Client: The target is the regulator of polyketide synthase expression from Actinomycetes: MLARELLPERALMGDASAIVALHTDVMRPLADAGPTLIETLDAYLDCGGAIEACARKLFVHPNTVRYRLKRITDFTGRDPTQPRDAYVLRVAATVGQLNYPTPH

The starting nanobody, numbered sequentially: EVQLVESGGGLVQPGGSLTLSCAASGSISSMKALAWYRQAPGKKRELVAGIVPGDGTIYADSVKGRFTISRDNAKNSVYLQMNSLRAEDTAVYYCAVVLGLRPGSLHWGQGTLVTVSS

Predicted structure:
């Protein structure tokens, strides 16, 4: 678990196994679940973790946001409401896009 | 719609230095990541350097210790300081930004050419 707890730091140092692990553990499950969960994660983090503001931005009820955050935790093992896990999720998504960009 | 304009490319001798700049039309403080890529003739575009959440930086192994990525949020600009340039650094350099967490949220500039030659 130490290696998993340091995944973002290892990925930033160029550790290929950490980059793959973030992709496998976070990005693949979220992509396989469709666009709704990652869109909700994006909005939630942009709103500074404010569920009601996230709900307004997405045009859904706050309970829908709470449900989707639980789904994200279930799929990735990272709880967006916990600051360390939110950082892991942010790094996973951004490093993943940088290392696996959409082909042109 | 974000626009990215790279500048600072040019011809430089081996061992020389260049600073690349990228001006963004939108606020870079709200972007999820900032990056520089390069594409040499006959090769695939490759990540050179990036700034990720928490102001962490990543670098390709081939440029570590020689290149430094930075940003100036007030000027909505991203920079790449390139030192100790080598012939293999010859490429078109592209500024890129990640606007969201979804796949496909990466946006590119038009590129600026860097030629390292005697």
């Amino acid at each position: 678990m130490l290696a998993r707890e340091l995944l973002p730091e290892r990925a930033l140092m160029g550790d290929a196994s950490a980059i793959v692990a973030l992709h496998t553990d976070v990005m693949r499950p979220l992509a396989d679940a469709g666009p709704t969960l990652i869109e909700t994660l994006d909005a939630y983090l942009d709103c500074g973790g404010a569920i009601e503001a996230c709900a307004r931005k997405l045009f859904v009820h706050p309970n829908t946001v709470r449900y989707r955050l639980k789904r994200i935790t279930d799929f990735t093992g990272r709880d967006p409401t916990q600051p360390r896990d939110a950082y892991v999720l942010r790094v996973a998504a951004t490093v993943g896009q940088l290392n696996y960009p959409t082909p042109h | 719609e974000v626009q990215l304009v790279e500048s600072g490319g040019g011809l430089v001798q081996p061992g020389g230095s260049l600073t690349l700049s990228c001006a963004a039309s939108g606020s870079i403080s709200s972007m999820k990541a900032l990056a520089w890529y390069r594409q040499a003739p006959g090769k695939k575009r490759e990540l050179v350097a990036g700034i990720v959440p928490g102001d962490g930086t990543i670098y390709a192994d081939s440029v570590k210790g020689r290149f430094t990525i930075s940003r100036d949020n007030a000027k909505n600009s991203v920079y790449l300081q390139m030192n100790s340039l080598r012939a293999e650094d010859t490429a078109v350099y592209y500024c890129a930004v990640v606007l969201g967490l979804r796949p496909g949220s990466l946006h590119w500039g038009q590129g600026t050419l860097v030629t390292v030659s005697s």

Consultant: All structures and substitution effects here are inferred from computational predictions, not measured.

Client: Tell me if V52H+S105Y compromises binding. Binder Val52 rests against target Leu12, and Ser105 makes a backbone hydrogen bond to target Gln97.

Consultant: Yes, predicted binding is severely compromised. His52 keeps Leu12, reaches target Val95 and Leu98, and hydrogen-bonds to Thr94, while Tyr105 only grazes the target. Losing the Gln97 bond may matter, but neither substitution is isolated.

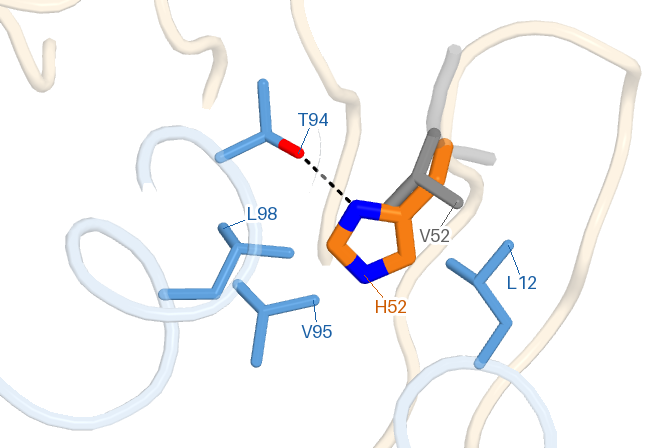
V52H beside target Leu12, Thr94, Val95 and Leu98, with the old side chain gray, the new orange and the target blue. In every panel, a dashed line is a polar contact in that particular model; a bond that most other predictions lack is treated as absent in the text.

Client: How does A33I+S105Y alter recognition? Binder Ala33 touches target Thr94, and Ser105 bonds to Gln97.

Consultant: Predicted recognition worsens sharply, and no reliable binding arrangement emerges. Branched isoleucine may crowd Thr94, though Tyr105, common to both designs, could be responsible.

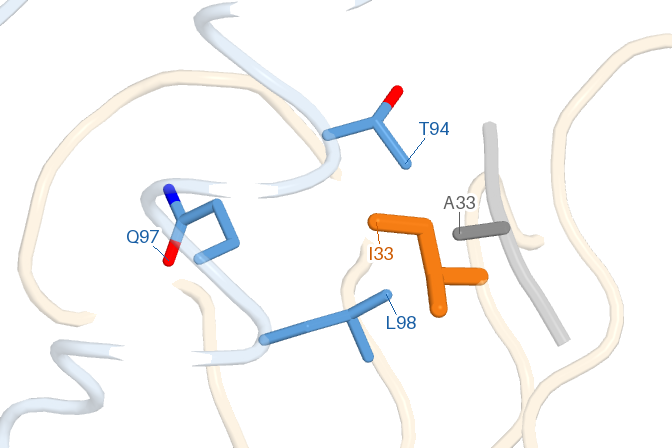
A33I near target Thr94, Gln97 and Leu98.

Client: Summarise the consequence of I58L+L101D. Binder Ile58 touches target Leu12. In CDR3, Leu101 nestles against target Ile38, Leu41, Asp42 and Ala93, with backbone bonds to Asp42 and Gln97.

Consultant: Greatly reduced binding is predicted. Leu58 retains Leu12, but Asp101 loses Ile38, Leu41 and the Asp42 bond. Its negative charge lies near Asp42, so repulsion and lost hydrophobic packing are plausible causes.

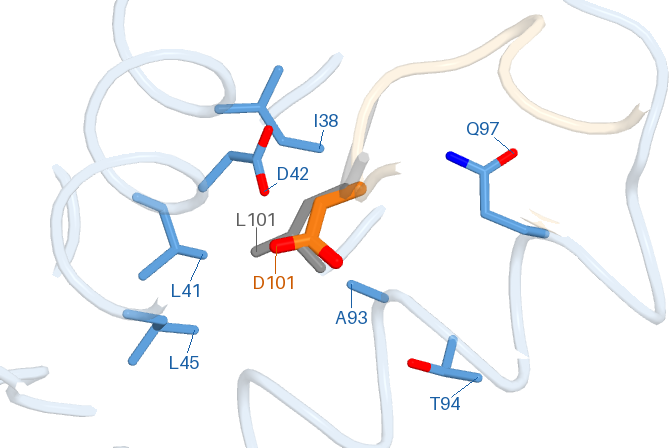
L101D among target Ile38, Leu41, Asp42 and Ala93.

Client: Identify the impact of K32R on binding strength. Lys32, in CDR1, forms salt bridges with target Asp42 and Asp46.

Consultant: Computed strength decreases. Arg32 keeps both bridges and adds a bond to Asp42's backbone, but approaches target Arg90. Repulsion between the arginines may outweigh the gain.

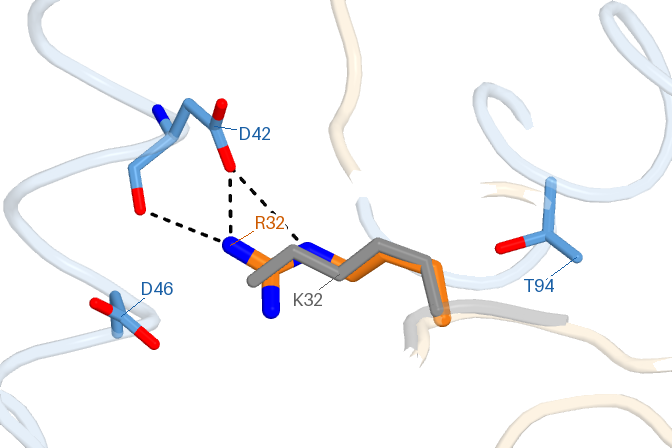
K32R with target Asp42, Asp46 and Thr94.

Client: Does A35Y compromise binding? Binder Ala35 just brushes target Leu98.

Consultant: Yes, heavily in the prediction, which yields no dependable complex. Tyrosine probably needs more room than this position offers.

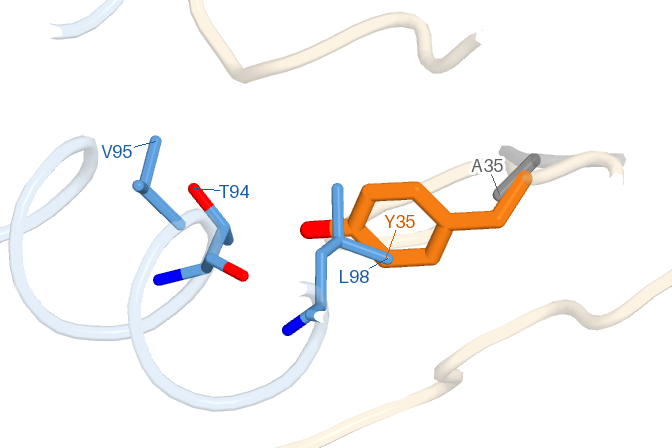
A35Y laid onto the parent's pose, near target Thr94, Val95 and Leu98.

Client: How does V98M+G104D alter recognition? In CDR3, Val98 contacts target Gln97, while Gly104 skims target Gln97 and Thr102.

Consultant: Modelled recognition improves, making this design the parent. Met98 spans target Thr94, Gln97 and Leu98, Asp104 remains peripheral, and binder Leu106 gains target Pro101. Methionine's flexible reach may fill space along the helix, although the gain belongs to the pair.

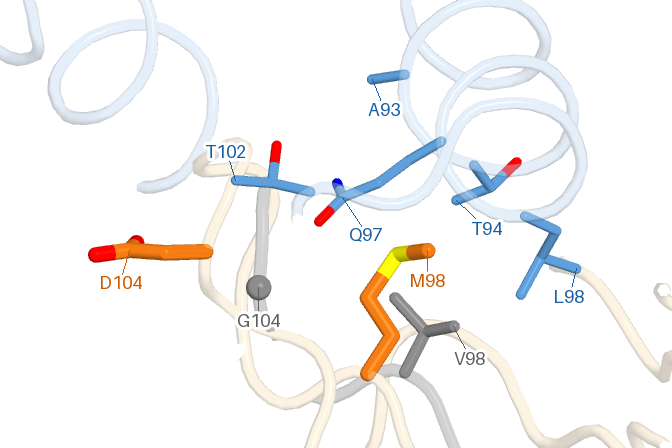
V98M+G104D with target Thr94, Gln97, Leu98 and Thr102.

Client: Summarise the consequence of L101K. The parent's Leu101 sits against target Ile38, Asp42 and Ala93.

Consultant: Much weaker predicted binding, with no trustworthy placement of the nanobody. Despite the nearby acid, this patch seems to need a hydrophobic side chain, accepting neither aspartate nor lysine.

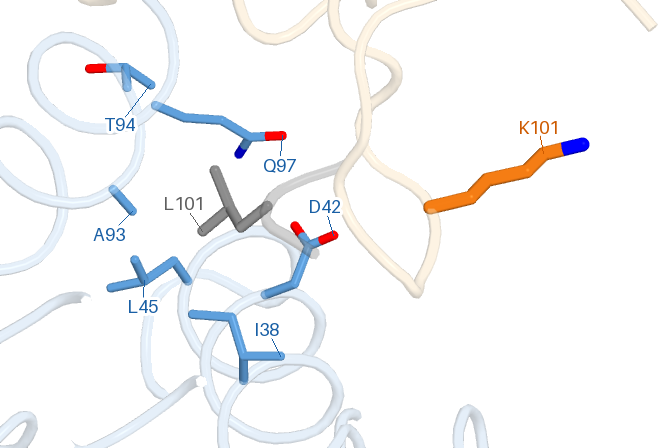
L101K laid onto the parent's pose, near target Ile38, Asp42 and Ala93.

Client: What is the impact of K32Y, replacing the lysine that bridges target Asp42 and Asp46?

Consultant: Expected binding strength falls steeply. Tyr32 leans on target Arg90, but both salt bridges vanish. A neutral ring apparently cannot replace that charge pairing.

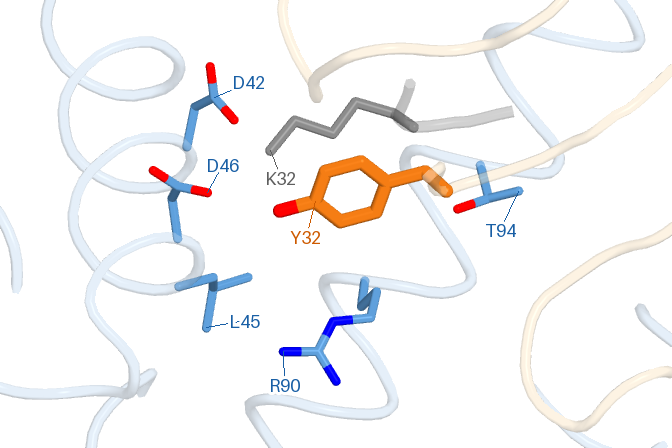
K32Y beside target Asp42, Asp46 and Arg90.

Client: Tell me if L106S compromises binding. Leu106, in CDR3, lies against target Pro101.

Consultant: Yes, predicted binding is compromised. Ser106 trades Pro101 for a hydrogen bond to target Gln97, and binder Met98 loses target Leu98. The polar bond probably fails to repay the lost nonpolar contact.

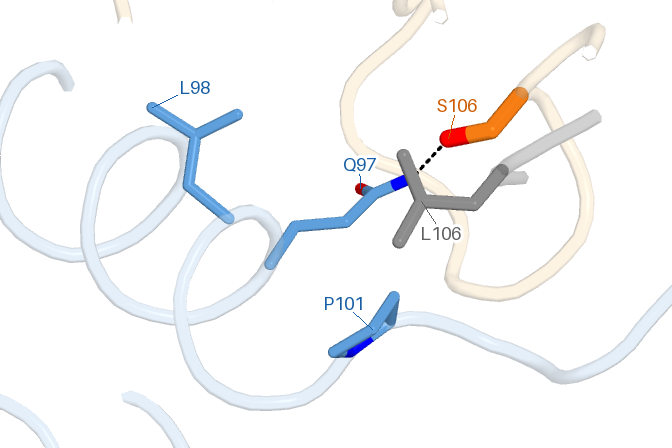
L106S with target Gln97, Leu98 and Pro101.

Client: How does R102Q+P103L alter recognition? In CDR3, Arg102 forms a salt bridge with target Glu39 and a backbone bond to Gln97; Pro103 makes a backbone bond to target Thr102.

Consultant: Predicted recognition is essentially unchanged, so the parent stays. Gln102 still touches Glu39 and bonds to Gln97, while Leu103 meets target Ala31. The lost bridge and Thr102 bond seem dispensable or compensated.

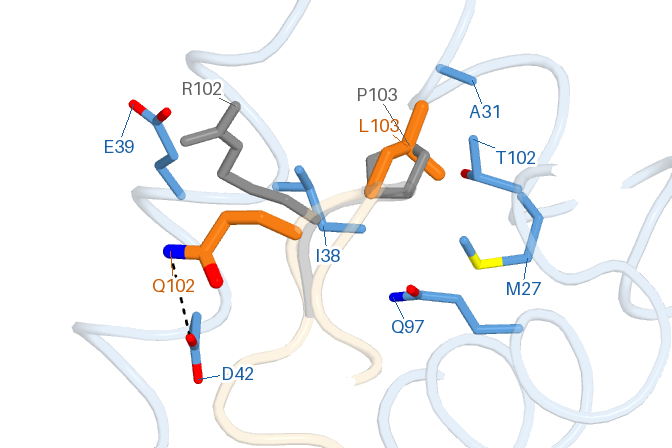
R102Q+P103L near target Ala31, Glu39, Gln97 and Thr102.

Client: Summarise the consequence of M98F+P103M. Binder Met98 covers target Thr94, Gln97 and Leu98, and Pro103 bonds to target Thr102.

Consultant: Strongly reduced binding is expected. Phe98 loses Thr94, while Met103 exchanges the hydrogen bond for packing against target Pro101 and Thr102. A rigid ring may follow the helix less well, but either substitution could be responsible.

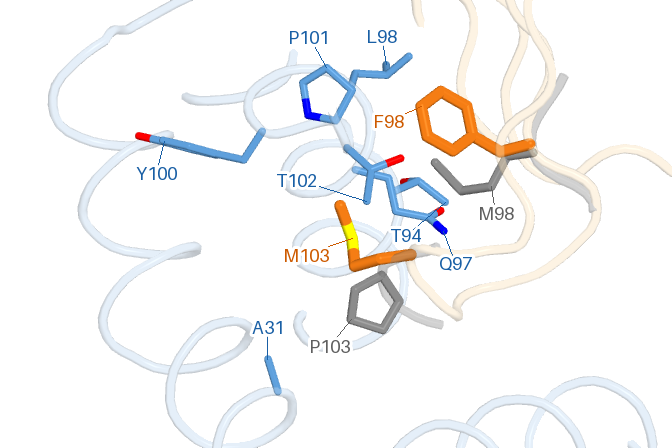
M98F+P103M with target Thr94, Gln97, Leu98, Pro101 and Thr102.

Client: Identify the impact of L101K+L106Q. Binder Leu101 contacts target Ile38, Asp42 and Ala93, and Leu106 contacts target Pro101.

Consultant: Computed binding strength drops sharply, leaving the complex's geometry uncertain. L101K does that alone, so glutamine's contribution is unclear.

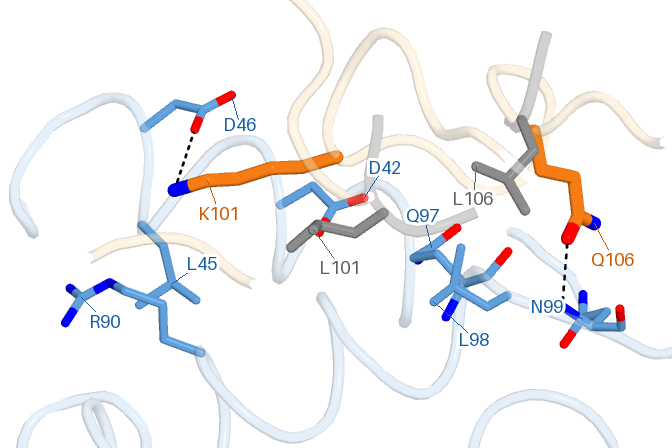
L101K+L106Q with target Asp42, Asp46, Gln97 and Leu98.

Client: Does R102Q alone compromise binding? It removes the arginine paired with target Glu39.

Consultant: No, predicted binding is about the same, and the parent is retained. Gln102 lies against target Ile38 and Glu39 and keeps the backbone bond to Gln97, suggesting that the charge adds little.

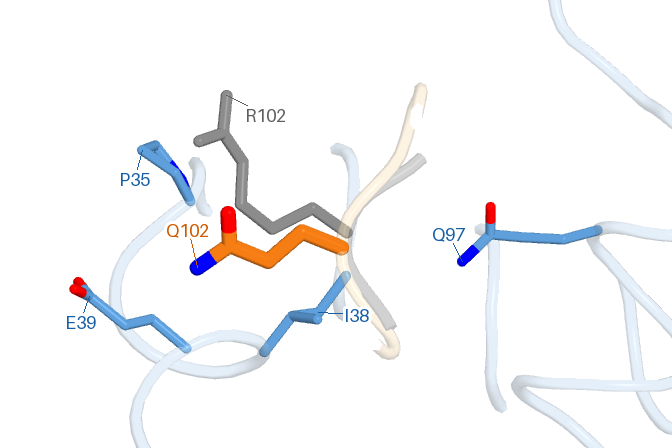
R102Q beside target Ile38, Glu39 and Gln97.

Client: How does M98N+R102S alter recognition? Binder Met98 spans target Thr94, Gln97 and Leu98, while Arg102 engages Glu39.

Consultant: Modelled recognition becomes far worse. Asn98 hydrogen-bonds to Gln97 but gives up Thr94 and Leu98. Ser102 keeps its backbone bond but loses Glu39. Both shorter, polar side chains shed packing, which probably explains their joint cost.

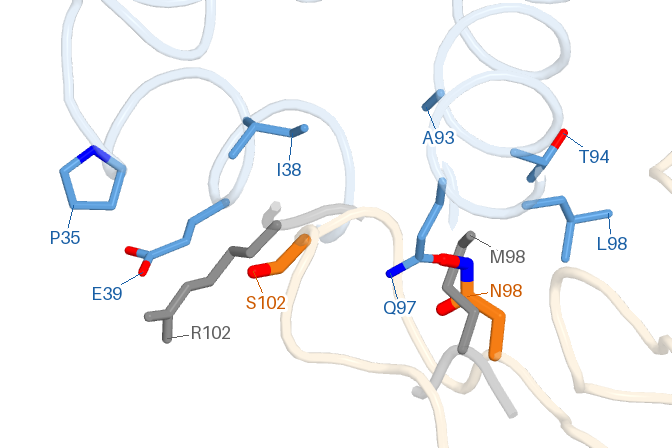
M98N+R102S near target Glu39, Thr94, Gln97 and Leu98.

Client: Summarise the consequence of D55I. Asp55, in CDR2, has no consistent contact with the target.

Consultant: Enhanced binding is predicted, and this design becomes the parent. Ile55 settles against target Leu12, Tyr87, Arg90 and Val91, although binder Pro53 loses Thr94. Isoleucine likely buries a largely nonpolar patch that a water-loving aspartate leaves unused.

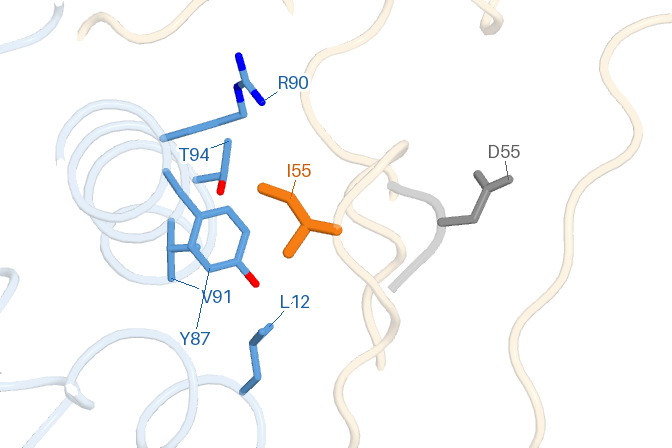
D55I with target Leu12, Tyr87, Arg90 and Val91, the old binder laid onto the new pose.

Client: Identify the impact of L101K+D104V. Binder Leu101 rests on target Ile38, Asp42 and Ala93, while Asp104 hardly reaches target Gln97 and Thr102.

Consultant: Predicted binding strength decreases greatly. Lys101 finds no lasting partner, Val104 stays marginal, and binder Arg102 and Pro103 lose their backbone bonds. This fits Leu101 anchoring the surrounding loop, though valine may contribute.

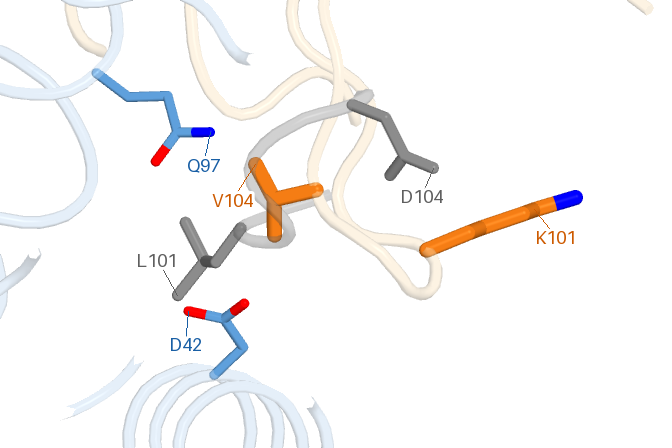
L101K+D104V with target Asp42 and Gln97, the old binder laid onto the new pose.

Client: Which design ranks highest overall?

Consultant: D55I+V98M+G104D, predicted to bind far better than the start: EVQLVESGGGLVQPGGSLTLSCAASGSISSMKALAWYRQAPGKKRELVAGIVPGIGTIYADSVKGRFTISRDNAKNSVYLQMNSLRAEDTAVYYCAVMLGLRPDSLHWGQGTLVTVSS

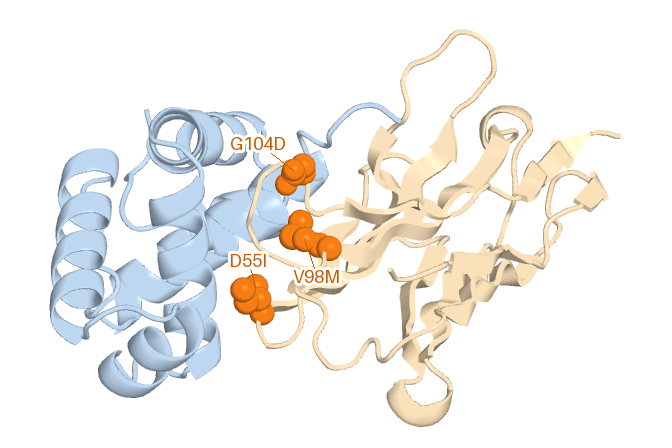
The final complex, with the target pale blue, the binder pale orange and side chains differing from the start as orange spheres.

Client: What does this target want from a binder?

Consultant: The predictions favor hydrophobic side chains fitted to separate patches. Binder Leu101 covers target Ile38 and Ala93, Ile55 covers target Leu12, Tyr87 and Val91, and Leu106 meets target Pro101. Flexible Met98 appears to suit target Thr94, Gln97 and Leu98, though that evidence comes from paired substitutions. Framework Tyr37 and Leu47 also contact target Leu98, but their importance is untested.

The clearest useful charge is binder Lys32, facing target Asp42 and Asp46, where arginine fares worse and tyrosine far worse. Binder position 102 accepts arginine or glutamine, both retaining the backbone bond to Gln97.

On the binder, the predictions discourage charge at 101, a bulky ring at 35 and a small polar residue at 106. Tyrosine at 105 and phenylalanine or asparagine at 98 are suspect, with less certainty. Above all, they favor preserving hydrophobic packing over trading it for a hydrogen bond.